A tryptophan on a loop of ammonia monooxygenase from Actinomycetes offers a binder a broad aromatic surface, in a site that also holds a tyrosine, an arginine and a glycine-cysteine stretch. The binder here is a helical minibinder of 94 residues. All the structures and binding effects below are computed predictions rather than measurements.

Target: MTHLLCRACGARLTGELRPVTDADRAAAPPVRPEEPAPSVPVGTFAVDPEPFGAPYVPGPGGHRVPGGPAGCVVLHPAESLAVRRHHDGYRLAGCCARDGMQGPNLLCDACGAEVGTLRDDCWVAESGVWLDPQAVATSPTLP

Starting binder: SKGEIMKKILDKFNDIAKKALKQVKDEEIKIKIKVALDQTDVIYGALNAPKEDLMRMLRALKKTMKQLEDYFQKSEFAKEYDEIIKKIDELLAQ

Predicted structure:
């Protein structure tokens, strides 16, 4: 079992989590066509090897791609977290909800450090919370 | 191809949206234009995604554009805006 700590203050951000499995993903209920599927089920986590979020940088083909941190810890968008929403409303912008494209929008509830990004807008490929590996630490430390 | 048609529509919208950003003073409208531009960046990168995902993204772009309709209809971009919406509707009808 694993939980996440704020690197800035040591506060516990999550309950106990386990790595997501293929069985967990196969058991996930279908979503409506207008809703993105959660990246992982509640109570589980994954590590996203790809860059996530801002800043968006020029990519192949002339469109912008994520230039943010790789190795984010990904949680269900409804995971219970000791966080609060960012005070800059632009960080929370989106079509129907938060699109997560303007930088971190979640703060450590204890100290206010930026810890991650909620992305739960209607048009995103997957919904979730991406916790920045430079802002959070796993306990115990992952290999 | 369908990907080329969609890219052309997104290019037209990006053109008018970026021009609008240079002149718009209303902060709420500016934010919504930026949201729409962000949506197009994702669609550009997902032109080979499954049709269902691409149509969901396109419906969301249209929804954001409709929130900007009053602004665009009163702007110098009104004809281009209407043409873009019509082309999006044609893609969604397929």

Helices 2 and 3 of the binder face the target. Each candidate mutates the binder and is compared with the parent, the best design so far.

## Candidate 1

R56M/R59I removes two arginines from helix 3. Arg56 hydrogen-bonds to the backbone of target Trp123 and Val124, while Arg59 has no lasting contact. The predicted call is reduced binding, so the parent stays. No reliable pose emerges, but methionine cannot donate those hydrogen bonds, a plausible cost.

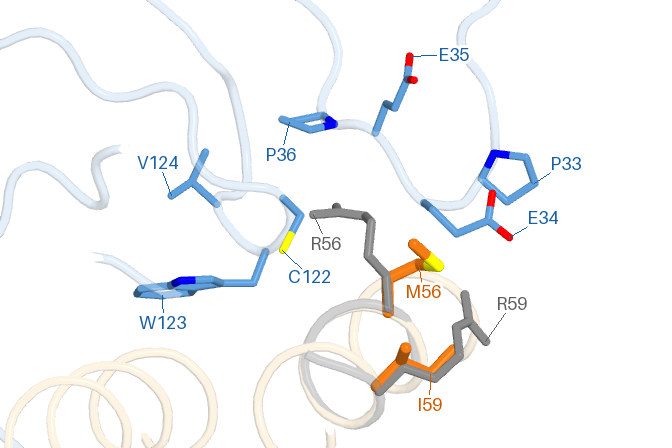
R56M/R59I overlaid on the parent's pose, with old side chains gray, new ones orange and target residues, including Trp123 and Val124, blue. The close-ups each come from a single predicted structure, whose polar contacts are dashed; only those that persist from model to model count as bonds in the text.

## Candidate 2

K32T/G45D alters Lys32, which hydrogen-bonds to the backbone of target Gly94, and Gly45, which grazes target His63. With these mutations, modelled binding appears greatly diminished. The binder cannot be placed confidently; threonine may be too short to reach that backbone.

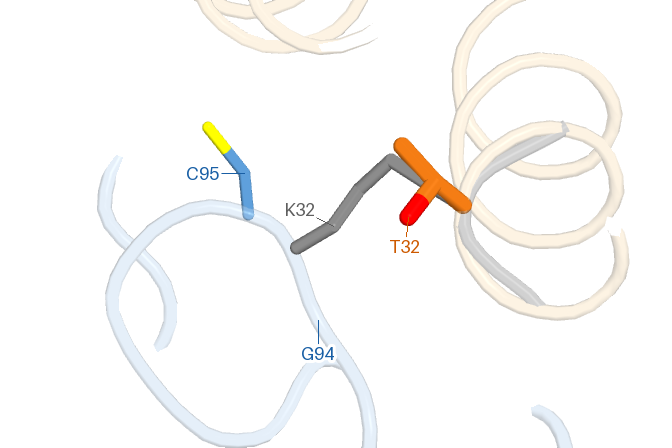
K32T on the parent's pose, beside target Gly94 and Cys95.

## Candidate 3

G3R/K12I/Q73L changes positions in helices 1 and 3 that lack steady target contact. Afterward, the binder is predicted to bind tighter, and it becomes the parent. The new residues also sit outside the interface, so contacts do not explain the gain.

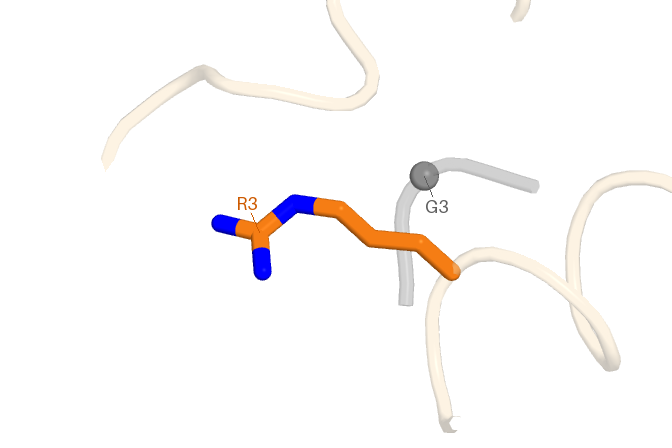
G3R, with no target residue near enough to draw.

## Candidate 4

K34E/V42L replaces helix 2 residues resting on target Tyr90 and Trp123, respectively. With the pair introduced, computed affinity falls sharply, and no dependable pose remains. Either the charge reversal or crowding by leucine could be responsible.

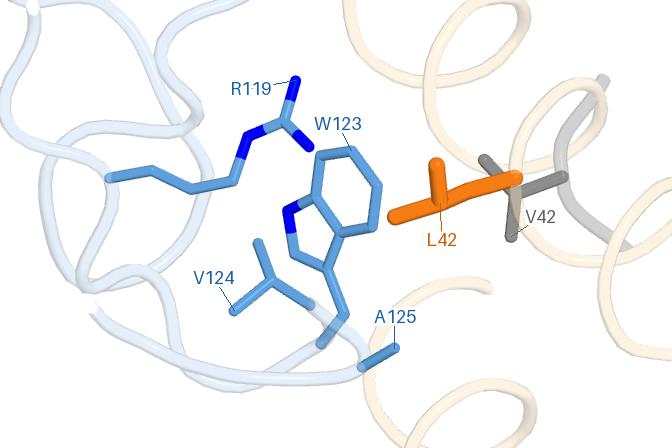
V42L near target Trp123 and Val124.

## Candidate 5

In R56Y/K63R, the outgoing Arg56 hydrogen-bonds to the backbone of target Val124, and Lys63 lies against target Cys95 and Cys96. For this variant, predicted affinity falls far below the parent's. Its placement is uncertain, though a rigid ring may substitute poorly for arginine's flexible reach.

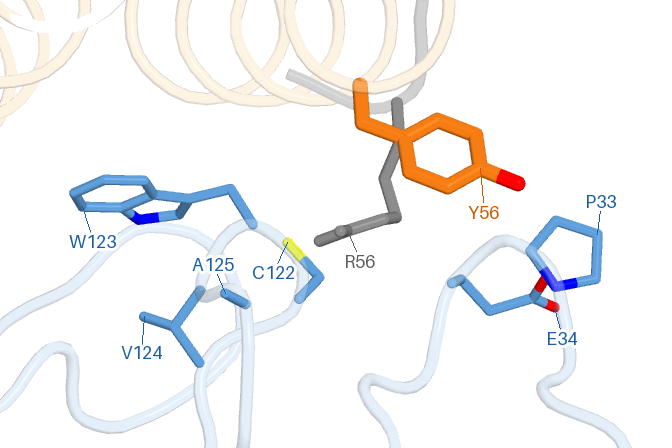
R56Y near target Cys122, Trp123 and Val124.

## Candidate 6

R3E/Q39M changes Arg3, outside the interface, and Gln39, which leans on target Trp123 from helix 2. The prediction is enhanced binding, and both mutations carry forward. Met39 touches target Cys95 as well as Trp123. That nonpolar packing may help, but its effect cannot be separated from the charge reversal at position 3.

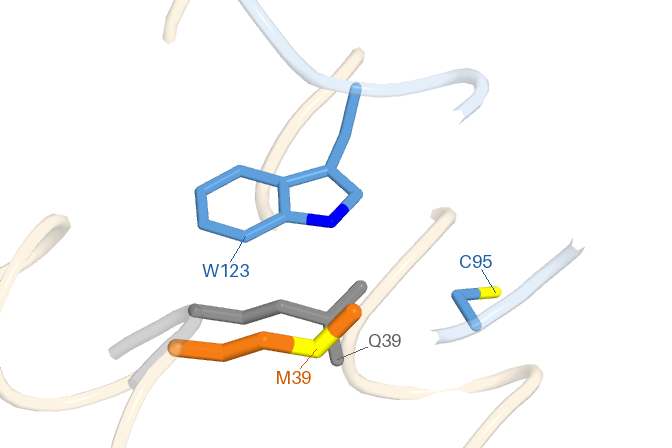
Q39M with target Cys95 and Trp123.

## Candidate 7

D38G/Y44M/T64L spans both interface helices. On the target, Asp38 makes a salt bridge with Arg64, hydrogen-bonds to Gln102, touches Met101 and sits near the like-charged Asp99. Binder Tyr44 rests on target His63, and binder Thr64 brushes target Cys95. With these mutations, modelled binding appears diminished.

Met44 still meets target His63, but Leu64 makes no stable contact and Gly38 loses the polar interactions. That loss, plus glycine's weak helix preference, probably outweighs any relief from charge repulsion.

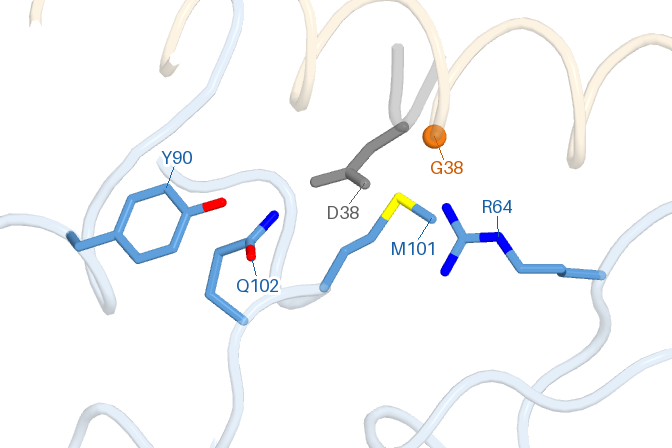
D38G with target Arg64, Met101 and Gln102.

## Candidate 8

V35W/Y44T/R56F replaces Val35, against target Ala93 and Gly94, along with Tyr44 on target His63 and Arg56 on target Trp123. Afterward, the binder is expected to bind more loosely.

Trp35 spreads across the site and hydrogen-bonds to target Asp99, and Thr44 keeps its partner. However, Phe56 only skims target Trp123, and binder Asp41 loses its salt bridge to target Arg64. The added contacts apparently do not repay such losses.

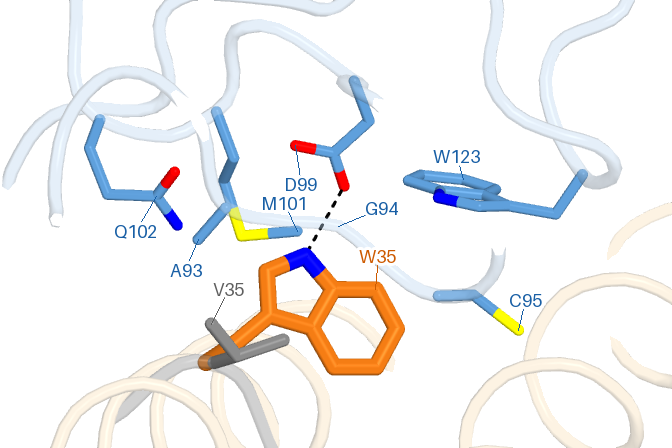
V35W among target Gly94, Asp99, Met101 and Trp123.

## Candidate 9

D38K/V42K/R56Y changes Asp38, the partner of target Arg64 and Gln102, and two residues touching target Trp123, Val42 and Arg56. The predicted call is greatly reduced binding, without a trustworthy pose. Lys38 may repel target Arg64, while Lys42 would bring charge into a nonpolar contact.

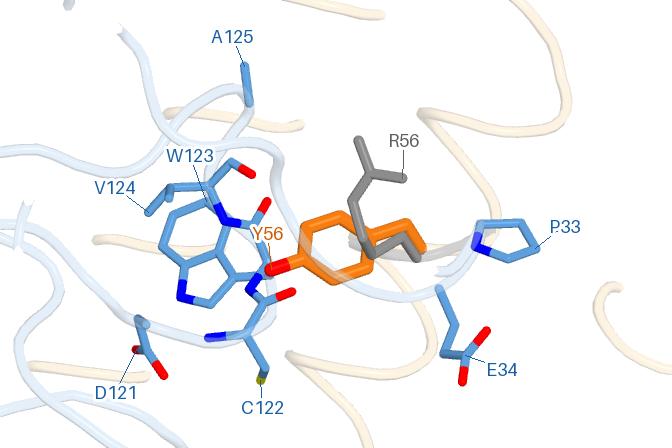
R56Y on the parent's pose, near target Trp123 and Val124.

## Candidate 10

F13Y/M39Q/E52K restores glutamine in place of Met39, which touches target Cys95 and Trp123. Phe13 in helix 1 and Glu52 in helix 3 have no steady contacts. With these mutations, computed binding appears greatly enhanced, making this the parent.

Gln39 retains only target Trp123, and Tyr13 and Lys52 remain off the interface. Elsewhere, binder Ile31 reaches target Gly89, Lys32 hydrogen-bonds to the backbone of target Cys95, and Asp38 leaves target Asp99 and hydrogen-bonds to target Tyr90. A subtle reseating may explain the gain, though no single mutation can be credited.

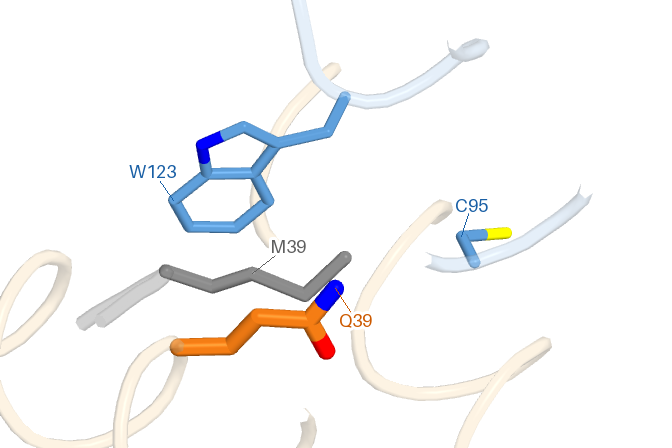
M39Q with target Cys95 and Trp123.

## Candidate 11

I31N/K63P/Q67L alters Ile31, against target Gly89 and Tyr90, and two partners of target Cys95: Lys63 touches it and Gln67 hydrogen-bonds to its backbone. With these introduced, predicted affinity drops steeply, and the pose is unresolved. Proline may distort helix 3, asparagine is less hydrophobic than isoleucine, and leucine's side chain cannot hydrogen-bond.

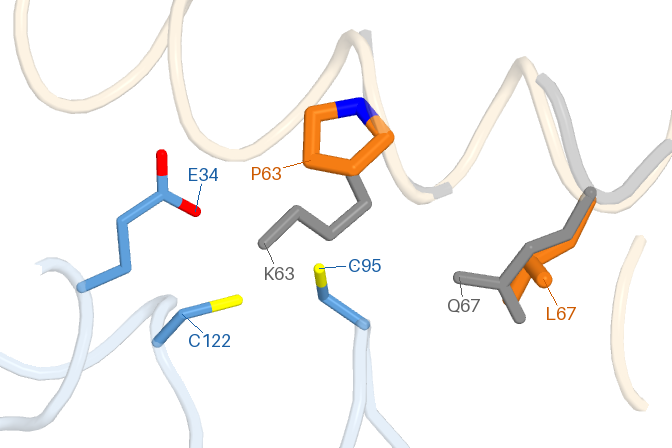
K63P/Q67L on the parent's pose, near target Cys95 and Cys122.

## Candidate 12

V42A/R56K/K63Y changes Val42 on target Trp123, Lys63 on target Cys95, and Arg56, which hydrogen-bonds to the target's Trp123 backbone and lies along its Val124 and Ala125. For this variant, modelled affinity falls far below the parent's.

Ala42 and Tyr63 keep their partners, but Lys56 makes only glancing contacts and binder Lys32 loses its backbone hydrogen bonds. Positive charge alone may be insufficient at position 56.

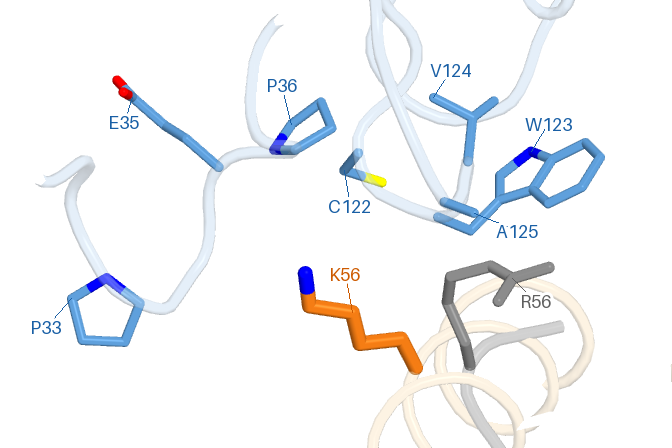
R56K near target Pro33, Glu35 and Trp123.

## Candidate 13

D41E/A46E lengthens two helix 2 residues: Asp41, salt-bridged to target Arg64, and Ala46, grazing target His63. The prediction is much weaker binding.

Glu41 keeps the bridge, while Glu46 has no lasting contact. Binder Asp38 loses target Tyr90 and again approaches target Asp99, and binder Ile43 leaves target Trp123. A salt bridge can survive while the surrounding fit seemingly worsens.

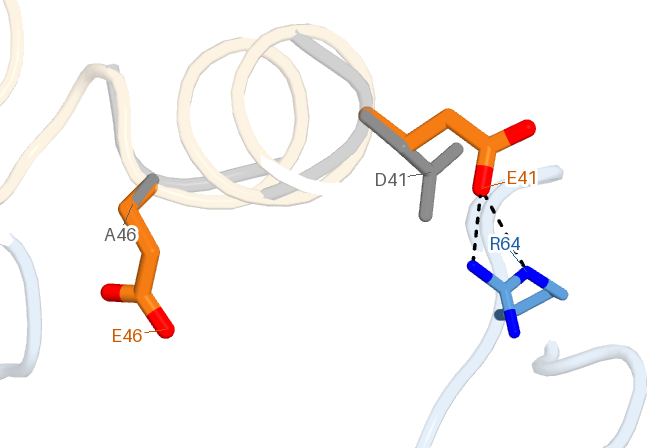
D41E/A46E with target Arg64, the parent overlaid on the new pose.

## Candidate 14

V35I/Q39Y/G45Q enlarges Val35 on target Ala93 and Gly94, Gln39 on target Trp123, and Gly45 near target His63. With these mutations, predicted binding appears severely diminished. No convincing pose results; the extra bulk may keep helix 2 from settling.

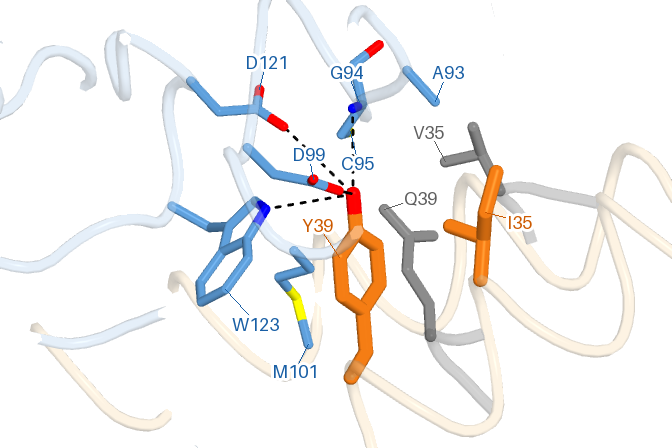
V35I/Q39Y near target Ala93, Gly94 and Trp123.

## Candidate 15

V35A/D41N trims the valine against target Ala93 and Gly94 and neutralizes the partner of target Arg64. Afterward, the binder is expected to bind far more loosely. Its position is unclear, but lost packing and a lost charge pair are both plausible causes.

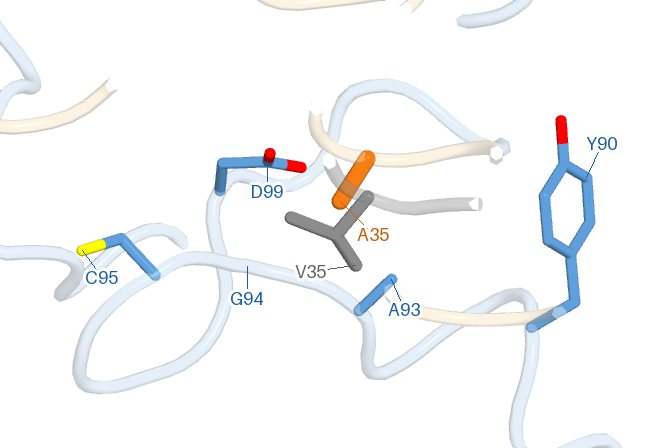
V35A near target Ala93 and Gly94.

## Candidate 16

R56L/M57K/K63E reworks helix 3, where Arg56 and Met57 engage target Trp123 and Lys63 meets target Cys95. With these introduced, computed affinity falls sharply.

Leu56 touches target Pro33 and Trp123 without a hydrogen bond, Glu63 rests on target Cys95 and Cys96, and Lys57 disengages. Binder Gln39, Val42 and Ile43 all lose the tryptophan, which probably contributes to the decline.

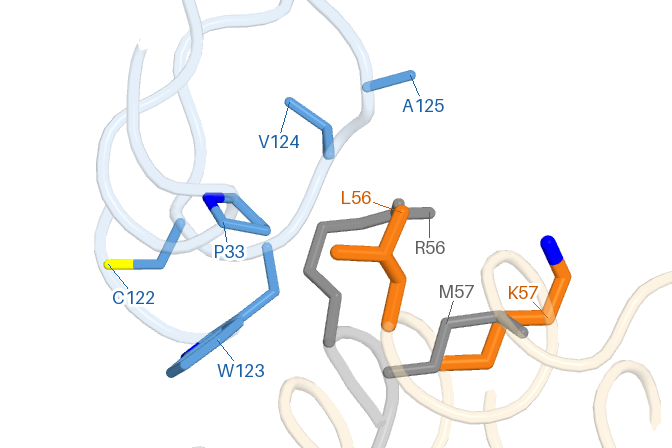
R56L/M57K near target Pro33 and Trp123.

## Candidate 17

K32M/K34R replaces Lys32, hydrogen-bonded to the backbone of target Gly94 and Cys95, and Lys34, lying on target Tyr90. For this variant, predicted affinity falls far below the parent's. Arg34 keeps the tyrosine contact, but Met32 makes no steady contact, suggesting that the missing hydrogen bonds matter.

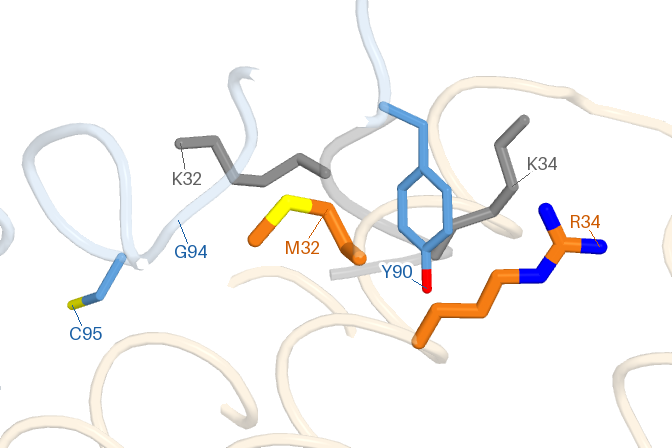
K32M/K34R with target Tyr90, Gly94 and Cys95.

## What the target favors

The best design is candidate 10: SKEEIMKKILDIYNDIAKKALKQVKDEEIKIKIKVALDQTDVIYGALNAPKKDLMRMLRALKKTMKQLEDYFLKSEFAKEYDEIIKKIDELLAQ

It carries G3E/K12I/F13Y/E52K/Q73L and is predicted to bind far better than the start. None of these residues steadily touches the target, so any benefit from them is presumably indirect.

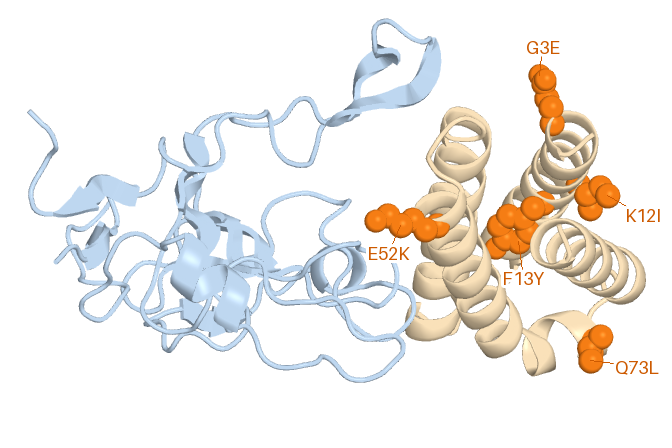
The final complex, with the target pale blue, the binder pale orange and side chains changed from the start as orange spheres.

Because mutations come in groups, preferences at single positions are inferences. The predictions favor surrounding target Trp123 with binder Gln39 and the nonpolar Val42, Ile43, Met57 and Ala60, with Arg56 hydrogen-bonding to its backbone. Along the target's Gly89 to Cys95 stretch, they favor a binder with hydrophobic Ile31, compact Val35, long side chains at Lys34 and Lys63, and hydrogen-bond donors at Lys32 and Gln67. Short acids suit the polar patch: binder Asp38 for target Tyr90 and Gln102, and binder Asp41 for target Arg64.

The predictions argue against replacing the binder's Arg56 or Lys32, resizing Val35, Asp41 or Val42, putting charge into the nonpolar cluster around the tryptophan, or introducing glycine or proline into the contacting helices.